Scientist: The target is a DUF2283 domain-containing protein from unclassified Candidatus Bathyarchaeota.

Target sequence: MAKAKVRMAINPFVAVERALAKAEGKIVAKRISFIDYDEEADVLYVKFKHSKVVDHESLDENGMILASLNEDGEVIGLIIMEASSLVK

Starting minibinder: SMEEYARKVREGNLTEEDFQKGEEIFSEMWQEVIEHGGEEDLEEFLDLMTDYLELFLEYLRRR

A model of the two together, with the target as the first chain:
């Protein structure tokens, strides 16, 4: 098992749900293979596919929600900045 | 109940009222995971969360 205990300081469901709603359907939901919260940076990292990231695209007007793209232009992850503010 | 809601998600039988309850139910599920859960419970939560989000985005696209 990759994780021994649950230690995430925020509810990832609320953060991701609200991030996707702010993106207004610009991204299709995909199976989440990995999720990690960087508490010091307040950034939630979501991975859909284990593939090389070559670019990022902002999904919201403020640049707080980024799509991670592979060489094929496929969205393979999300980066959600100030994730704690989305949960509040 | 959380178990009943999870069944609805896996069956794809969510009404508009069910979507309005999603944050509340998943917050309760998250509390159970952090209070009592281990790695298996986290994996189940993420799997159910993914199933829900697929339905949720489809719902948003149709409205």
């Amino acid at each position: 098992m990759a994780k021994a205990k649950v230690r995430m300081a925020i509810n990832p469901f609320v953060a991701v749900e609200r991030a996707l709603a702010k993106a207004e359907g610009k991204i299709v939901a995909k199976r989440i293979s990995f999720i990690d919260y960087d508490e010091e940076a307040d950034v939630l990292y979501v991975k859909f596919k284990h593939s090389k990231v070559v670019d990022h695209e902002s999904l919201d007007e403020n640049g707080m929600i980024l799509a991670s793209l592979n060489e094929d232009g496929e969205v393979i992850g999300l980066i959600i900045m100030e994730a704690s503010s989305l949960v509040k | 109940s959380m178990e009943e809601y999870a069944r609805k998600v896996r069956e794809g039988n969510l009404t508009e009222e069910d979507f309005q309850k999603g944050e509340e139910i998943f917050s309760e599920m998250w509390q159970e995971v952090i209070e009592h859960g281990g790695e298996e419970d986290l994996e189940e939560f993420l799997d159910l969360m993914t199933d829900y989000l697929e339905l949720f985005l489809e719902y948003l696209r149709r409205r």

Colleague: Every structure and outcome here is predicted, and none comes from measurement.

Scientist: The first round is E39R/E43D. Binder E39 grazes target A4, and E43 has no lasting contact. Is the predicted binding weaker or stronger?

Colleague: Neither, so the starting binder remains the working design. Neither new side chain settles against the target, which probably explains why even a charge reversal matters so little.

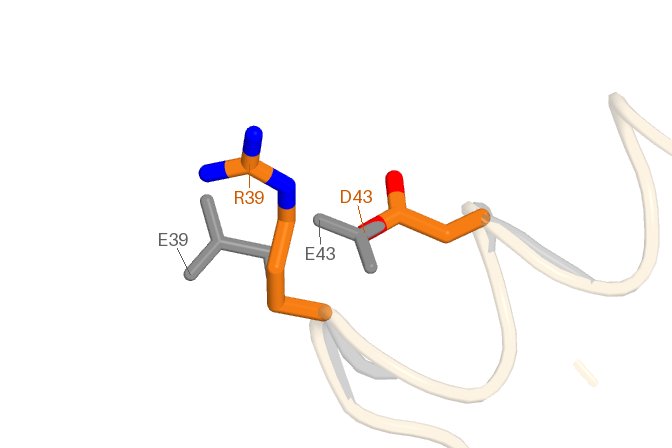
E39R/E43D, with the old binder laid onto the new pose, old side chains gray and new ones orange; target residues, blue in close-ups, are too distant to appear. The close-ups each come from a single predicted structure, whose polar contacts are dashed; only those that persist from model to model count as bonds in the text.

Scientist: Next is W30Q/E54Y. Binder W30 lies against target V6, M8, I10, N11 and P12, and E54 against target A29. Is this variant predicted to bind more strongly?

Colleague: No, far more weakly, and it is dropped. It has no reliable pose from which to read contacts. Replacing a broad aromatic ring with a polar amide could leave that largely nonpolar patch uncovered, though the tyrosine may contribute too.

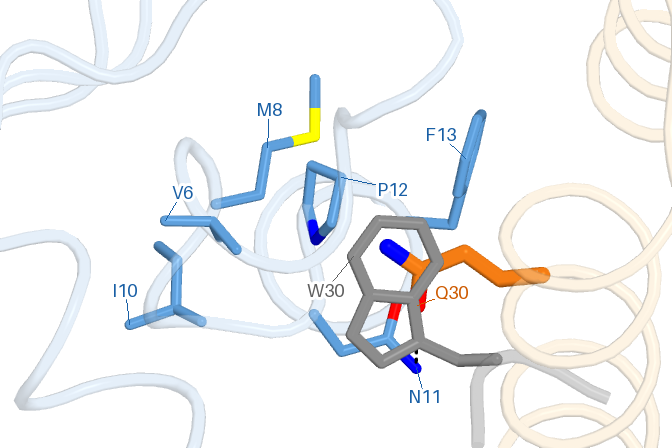
W30Q, with target V6, M8, I10, N11, P12 and F13.

Scientist: In E54A/F56M, binder E54 starts against target A29 and F56 against target E17. How does the modelled binding compare?

Colleague: It is about the same, and the working design stands. Alanine only brushes A29, while methionine keeps the E17 contact. Neither the glutamate's charge nor the aromatic ring appears essential.

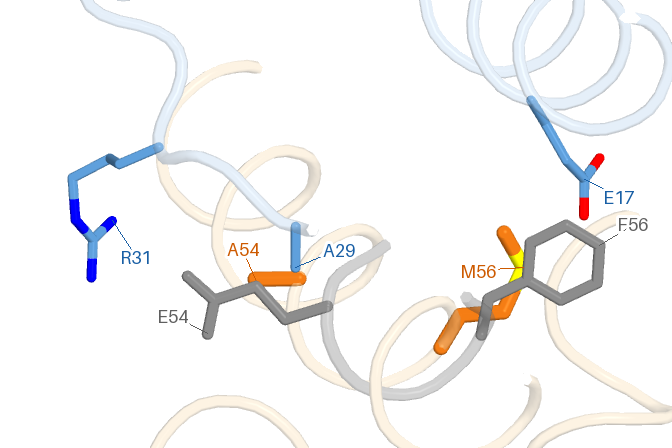
E54A/F56M, with target E17, A29 and R31.

Scientist: Binder E23 touches target F13, sits by the like-charged E17 and forms a salt bridge with R18. Binder F26 also meets F13. What does E23A/F26L do to predicted affinity?

Colleague: It reduces it, so we leave the pair behind. Leucine still reaches F13, but alanine loses the bridge, and binder W30 slips off target I10 and N11. The lost charge pairing or the smaller side chains could be responsible, despite some new contacts elsewhere.

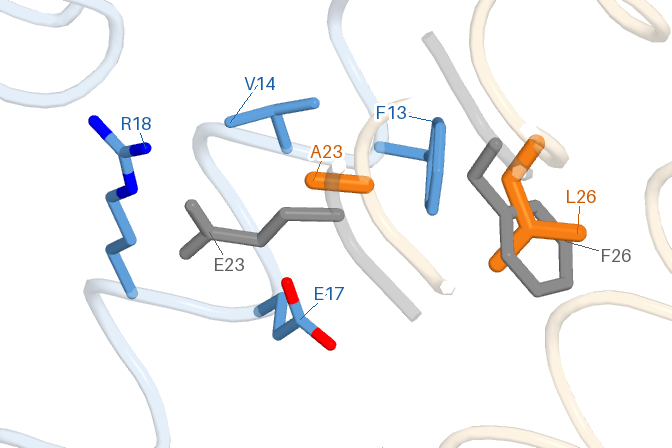
E23A/F26L, with target F13, V14, E17 and R18.

Scientist: W30F/E39D changes the binder's tryptophan on the target's V6-to-P12 stretch and its glutamate near target A4. Weaker or stronger in the predictions?

Colleague: Weaker, and it is set aside. Phenylalanine keeps only P12 of the tryptophan's partners. Aspartate gains hydrogen bonds to the backbone of target M1 and A2, but these apparently cannot make up for the smaller ring's reduced coverage.

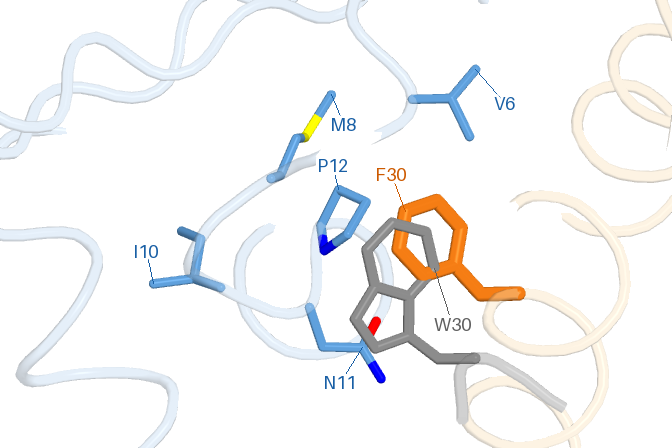
W30F, with target V6, M8, I10, N11 and P12.

Scientist: Now M49V/T50I. Binder M49 rests on target P12, F13 and V16, and T50 on target R31. Is this expected to be a stronger binder?

Colleague: No, a weaker one, so the working design stays. Valine reaches only F13, and isoleucine lies against target I32. Valine may be too short, or isoleucine too bulky and nonpolar for its site; this round cannot separate them.

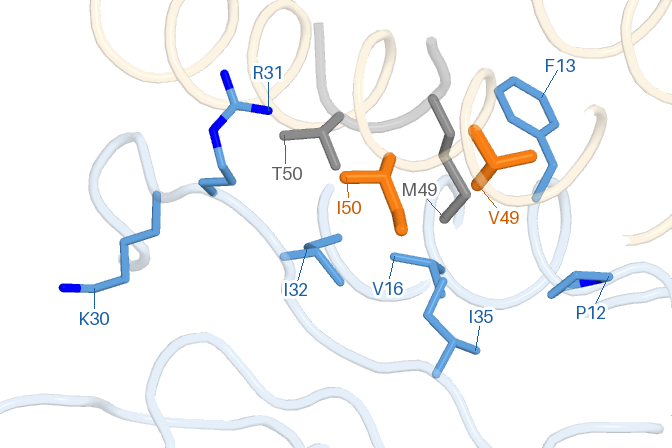
M49V/T50I, with target P12, F13, V16, R31 and I32.

Scientist: For G22A/L42F, binder G22 skims target F13, and L42 contacts target V6. Describe the predicted binding against the working design.

Colleague: It is tighter, and G22A/L42F becomes the working design. Phenylalanine spans target V6 and I35, while alanine lightly meets F13 and E17. Binder Y52 gains a hydrogen bond to E17, and binder F56 and L60 reach target A21. The ring may fill nonpolar space better, and alanine generally steadies a helix more than glycine, but neither edit can take sole credit.

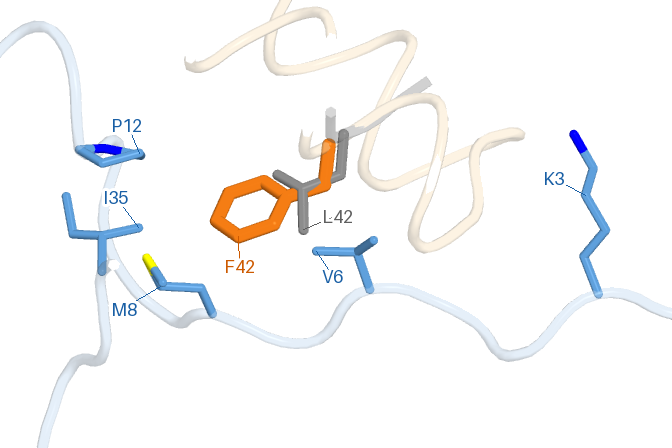
L42F, with target V6, M8, P12 and I35.

Scientist: On that design comes A22S/L46I. Binder A22 is just within reach of target F13 and E17, and L46 sits on target I35. What happens to computed affinity?

Colleague: It hardly moves, so neither edit is kept. Serine contacts F13 and hydrogen-bonds to E17, and isoleucine touches both target I32 and I35. A new hydrogen bond need not help, perhaps because it replaces bonds to water.

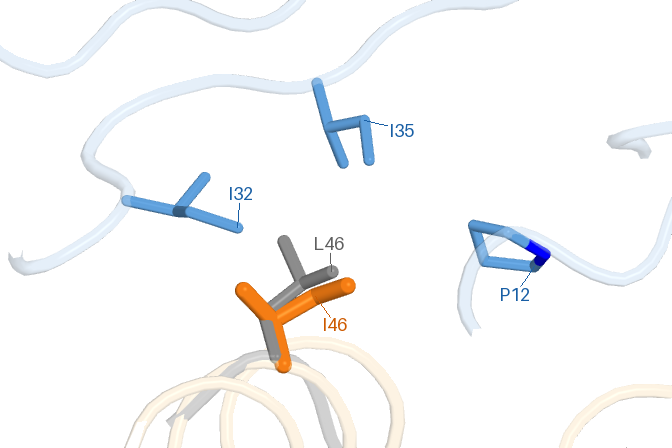
L46I, with target P12, I32 and I35.

Scientist: Then E23A/Y52F. Binder E23 lies beside target E17 and bridges to R18, while Y52 touches target F13 and hydrogen-bonds to E17. Is the prediction weaker or stronger?

Colleague: Much weaker, and the pair is discarded. Alanine only grazes F13, and phenylalanine stays on F13 but lacks the hydroxyl for E17. Two polar links vanish together, which plausibly explains the drop without showing which matters more.

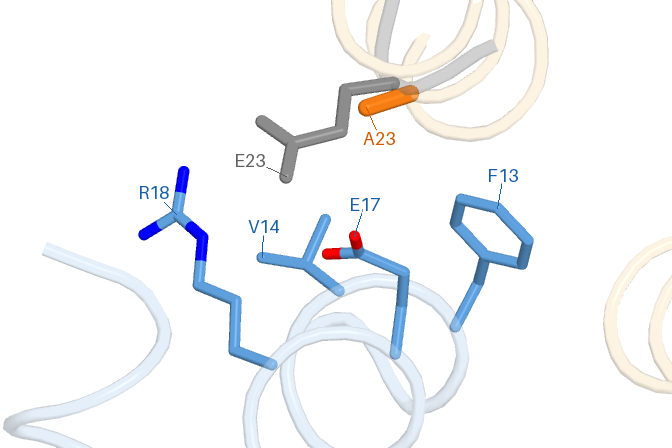
E23A, with target F13, V14, E17 and R18.

Scientist: F26I alone changes a binder ring that lies on target F13. Does it bind more strongly in the model?

Colleague: No, far more weakly, so F26 stays. Isoleucine makes only glancing contact with target N11 and F13, and binder V33 and L46 lose target V6 and I35. Along with the earlier leucine variant, this suggests that being hydrophobic is not enough here and the flat ring matters.

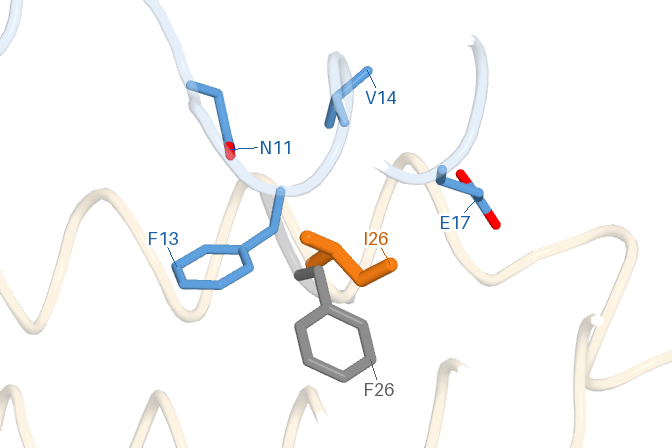
F26I, with target N11, F13, V14 and E17.

Scientist: Binder F45 also leans on target F13. How is the F45R variant predicted to bind?

Colleague: Much more weakly, and it goes no further. Arginine still touches F13, but binder S27 loses its hydrogen bond to target N11, and binder M49 leaves target P12. A charge is probably costly within this nonpolar cluster, even with the contact preserved.

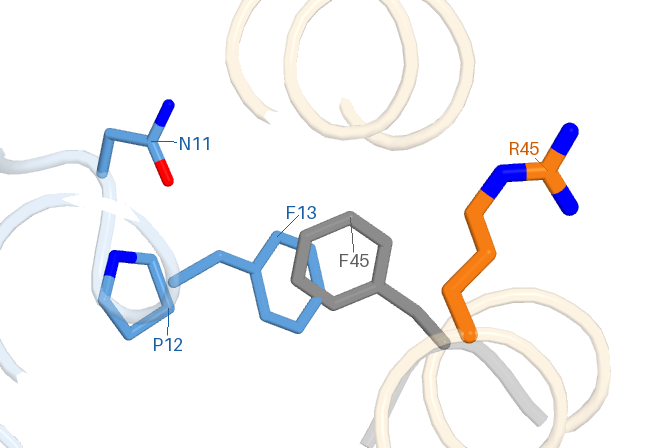
F45R, with target N11, P12 and F13.

Scientist: L46I returns by itself, at the binder leucine facing target I35. What does it do to expected affinity?

Colleague: It leaves it about where it was, and we keep leucine. Isoleucine again adds target I32, and binder F45 picks up target P12. The site seems to accept either similarly sized hydrophobic side chain.

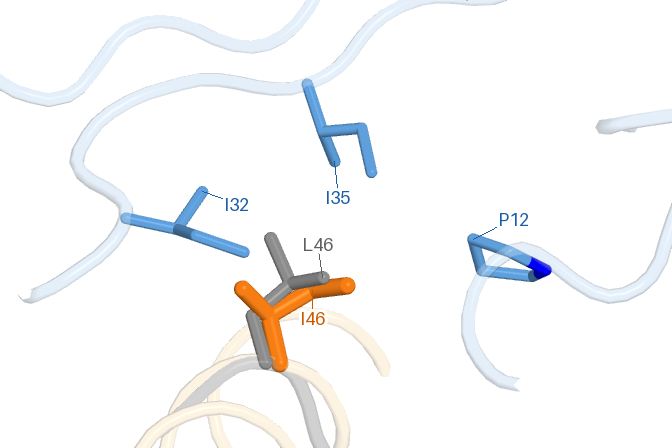
L46I, with target P12, I32 and I35.

Scientist: Next, W30F/M49F. In the working design, binder W30 covers target M8, N11 and P12, and M49 covers P12, F13 and V16. Weaker or stronger, as modelled?

Colleague: Weaker, so both are passed over. The pose shifts, with binder F30 on target P12 and F13, and binder F49 on F13, V16 and I32. Binder V33 and F42 both lose target V6. Shrinking one side chain while stiffening and enlarging the other may spoil the fit.

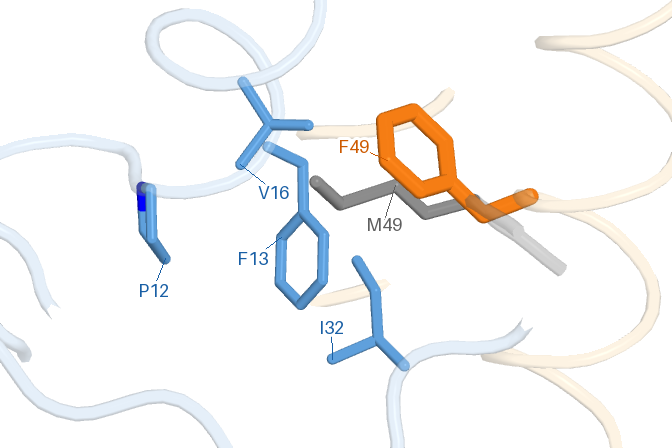
M49F, with target P12, F13, V16 and I32.

Scientist: A22H/W30Y replaces the binder's alanine near target F13 and E17, and its tryptophan on M8, N11 and P12. Is stronger binding predicted?

Colleague: No, weaker, and the working design holds. Histidine settles against F13 and E17. Tyrosine keeps N11 and P12 and hydrogen-bonds to the backbone of target V6 and M8, but binder F45 loses F13. Histidine might crowd that cluster, or tyrosine might be a poor substitute for the larger ring.

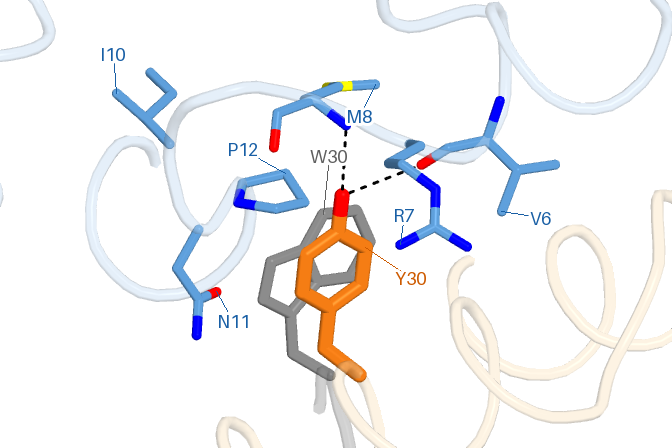
W30Y, with target V6, R7, M8, I10, N11 and P12.

Scientist: Binder L57 sits against target L20 and A29. Describe the computed binding with L57I.

Colleague: It is much like the working design's, so the edit is not adopted. Isoleucine retains both partners, suggesting that this patch tolerates a change in branching.

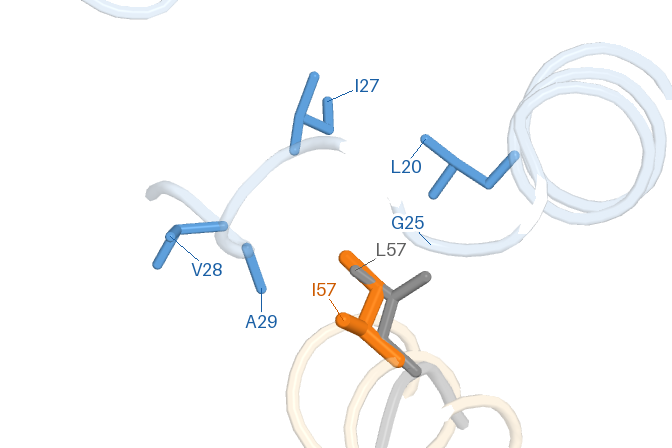
L57I, with target L20, I27, V28 and A29.

Scientist: Binder L53 touches target V16, E17 and L20. What does L53K do to predicted affinity?

Colleague: It cuts it sharply, and leucine stays. No dependable pose emerges. Although lysine could in principle pair with E17, placing its charge against V16 and L20 probably costs much more than that would return.

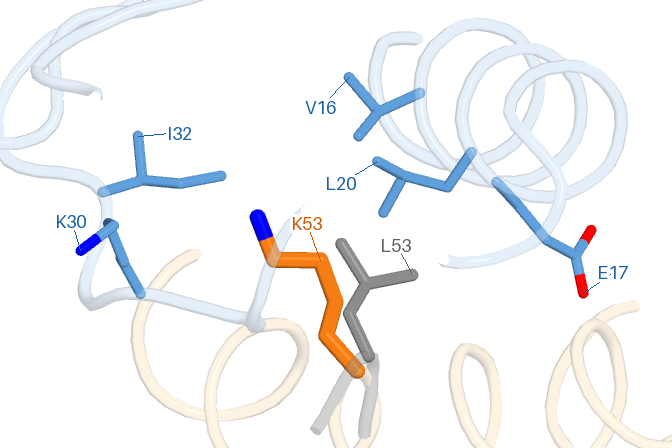
L53K laid onto the earlier design's pose, with target V16, E17, L20, K30 and I32.

Scientist: Binder T50 lies against target R31 and hydrogen-bonds to the backbone of target I32. With T50S, is the prediction weaker or stronger?

Colleague: Far stronger, and it joins the working design. Serine keeps both interactions, and binder E23 loses its contact with target E17. The contacts do not clearly explain so large a gain. Shedding a methyl group may ease a tight fit, which would agree with the earlier setback involving the bulkier isoleucine.

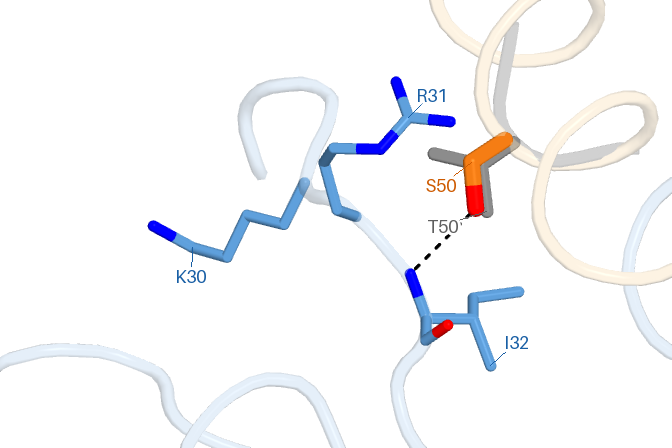
T50S, with target K30, R31 and I32.

Scientist: Which design is best overall?

Colleague: The one with G22A/L42F/T50S, predicted to bind far better than the start, with a confidently modelled interface.

Final sequence: SMEEYARKVREGNLTEEDFQKAEEIFSEMWQEVIEHGGEEDFEEFLDLMSDYLELFLEYLRRR

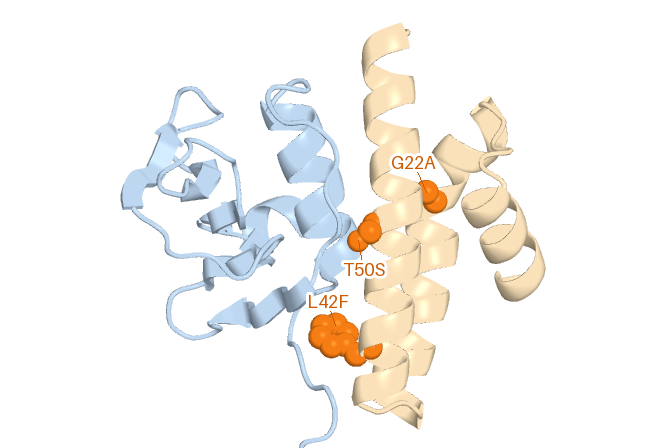
The final complex, with the target pale blue, the binder pale orange and the side chains that differ from the start as orange spheres.

Scientist: What does this target want from a binder?

Colleague: The predictions favor a nonpolar core, with binder F26 and F45 on target F13, M49 over F13, V16 and I32, and L53 against L20. They also favor tryptophan at binder position 30 for the target's V6-to-P12 stretch, although its replacements always came with another edit. Binder F42, spanning target V6 and I35, helps as a pair with A22.

Among polar contacts, they favor a small serine at binder position 50, bonded to the target's I32 backbone. Binder E23 bridging to target R18 and Y52 bonding to target E17 look worth keeping, though neither is changed alone.

Binder positions 46 and 57 accept leucine or isoleucine, and 39, 43, 54 and 56 show some latitude. The changes to avoid are a positive charge at 45 or 53, loss of the ring at 26, and probably a smaller side chain at 30 or added bulk at 50.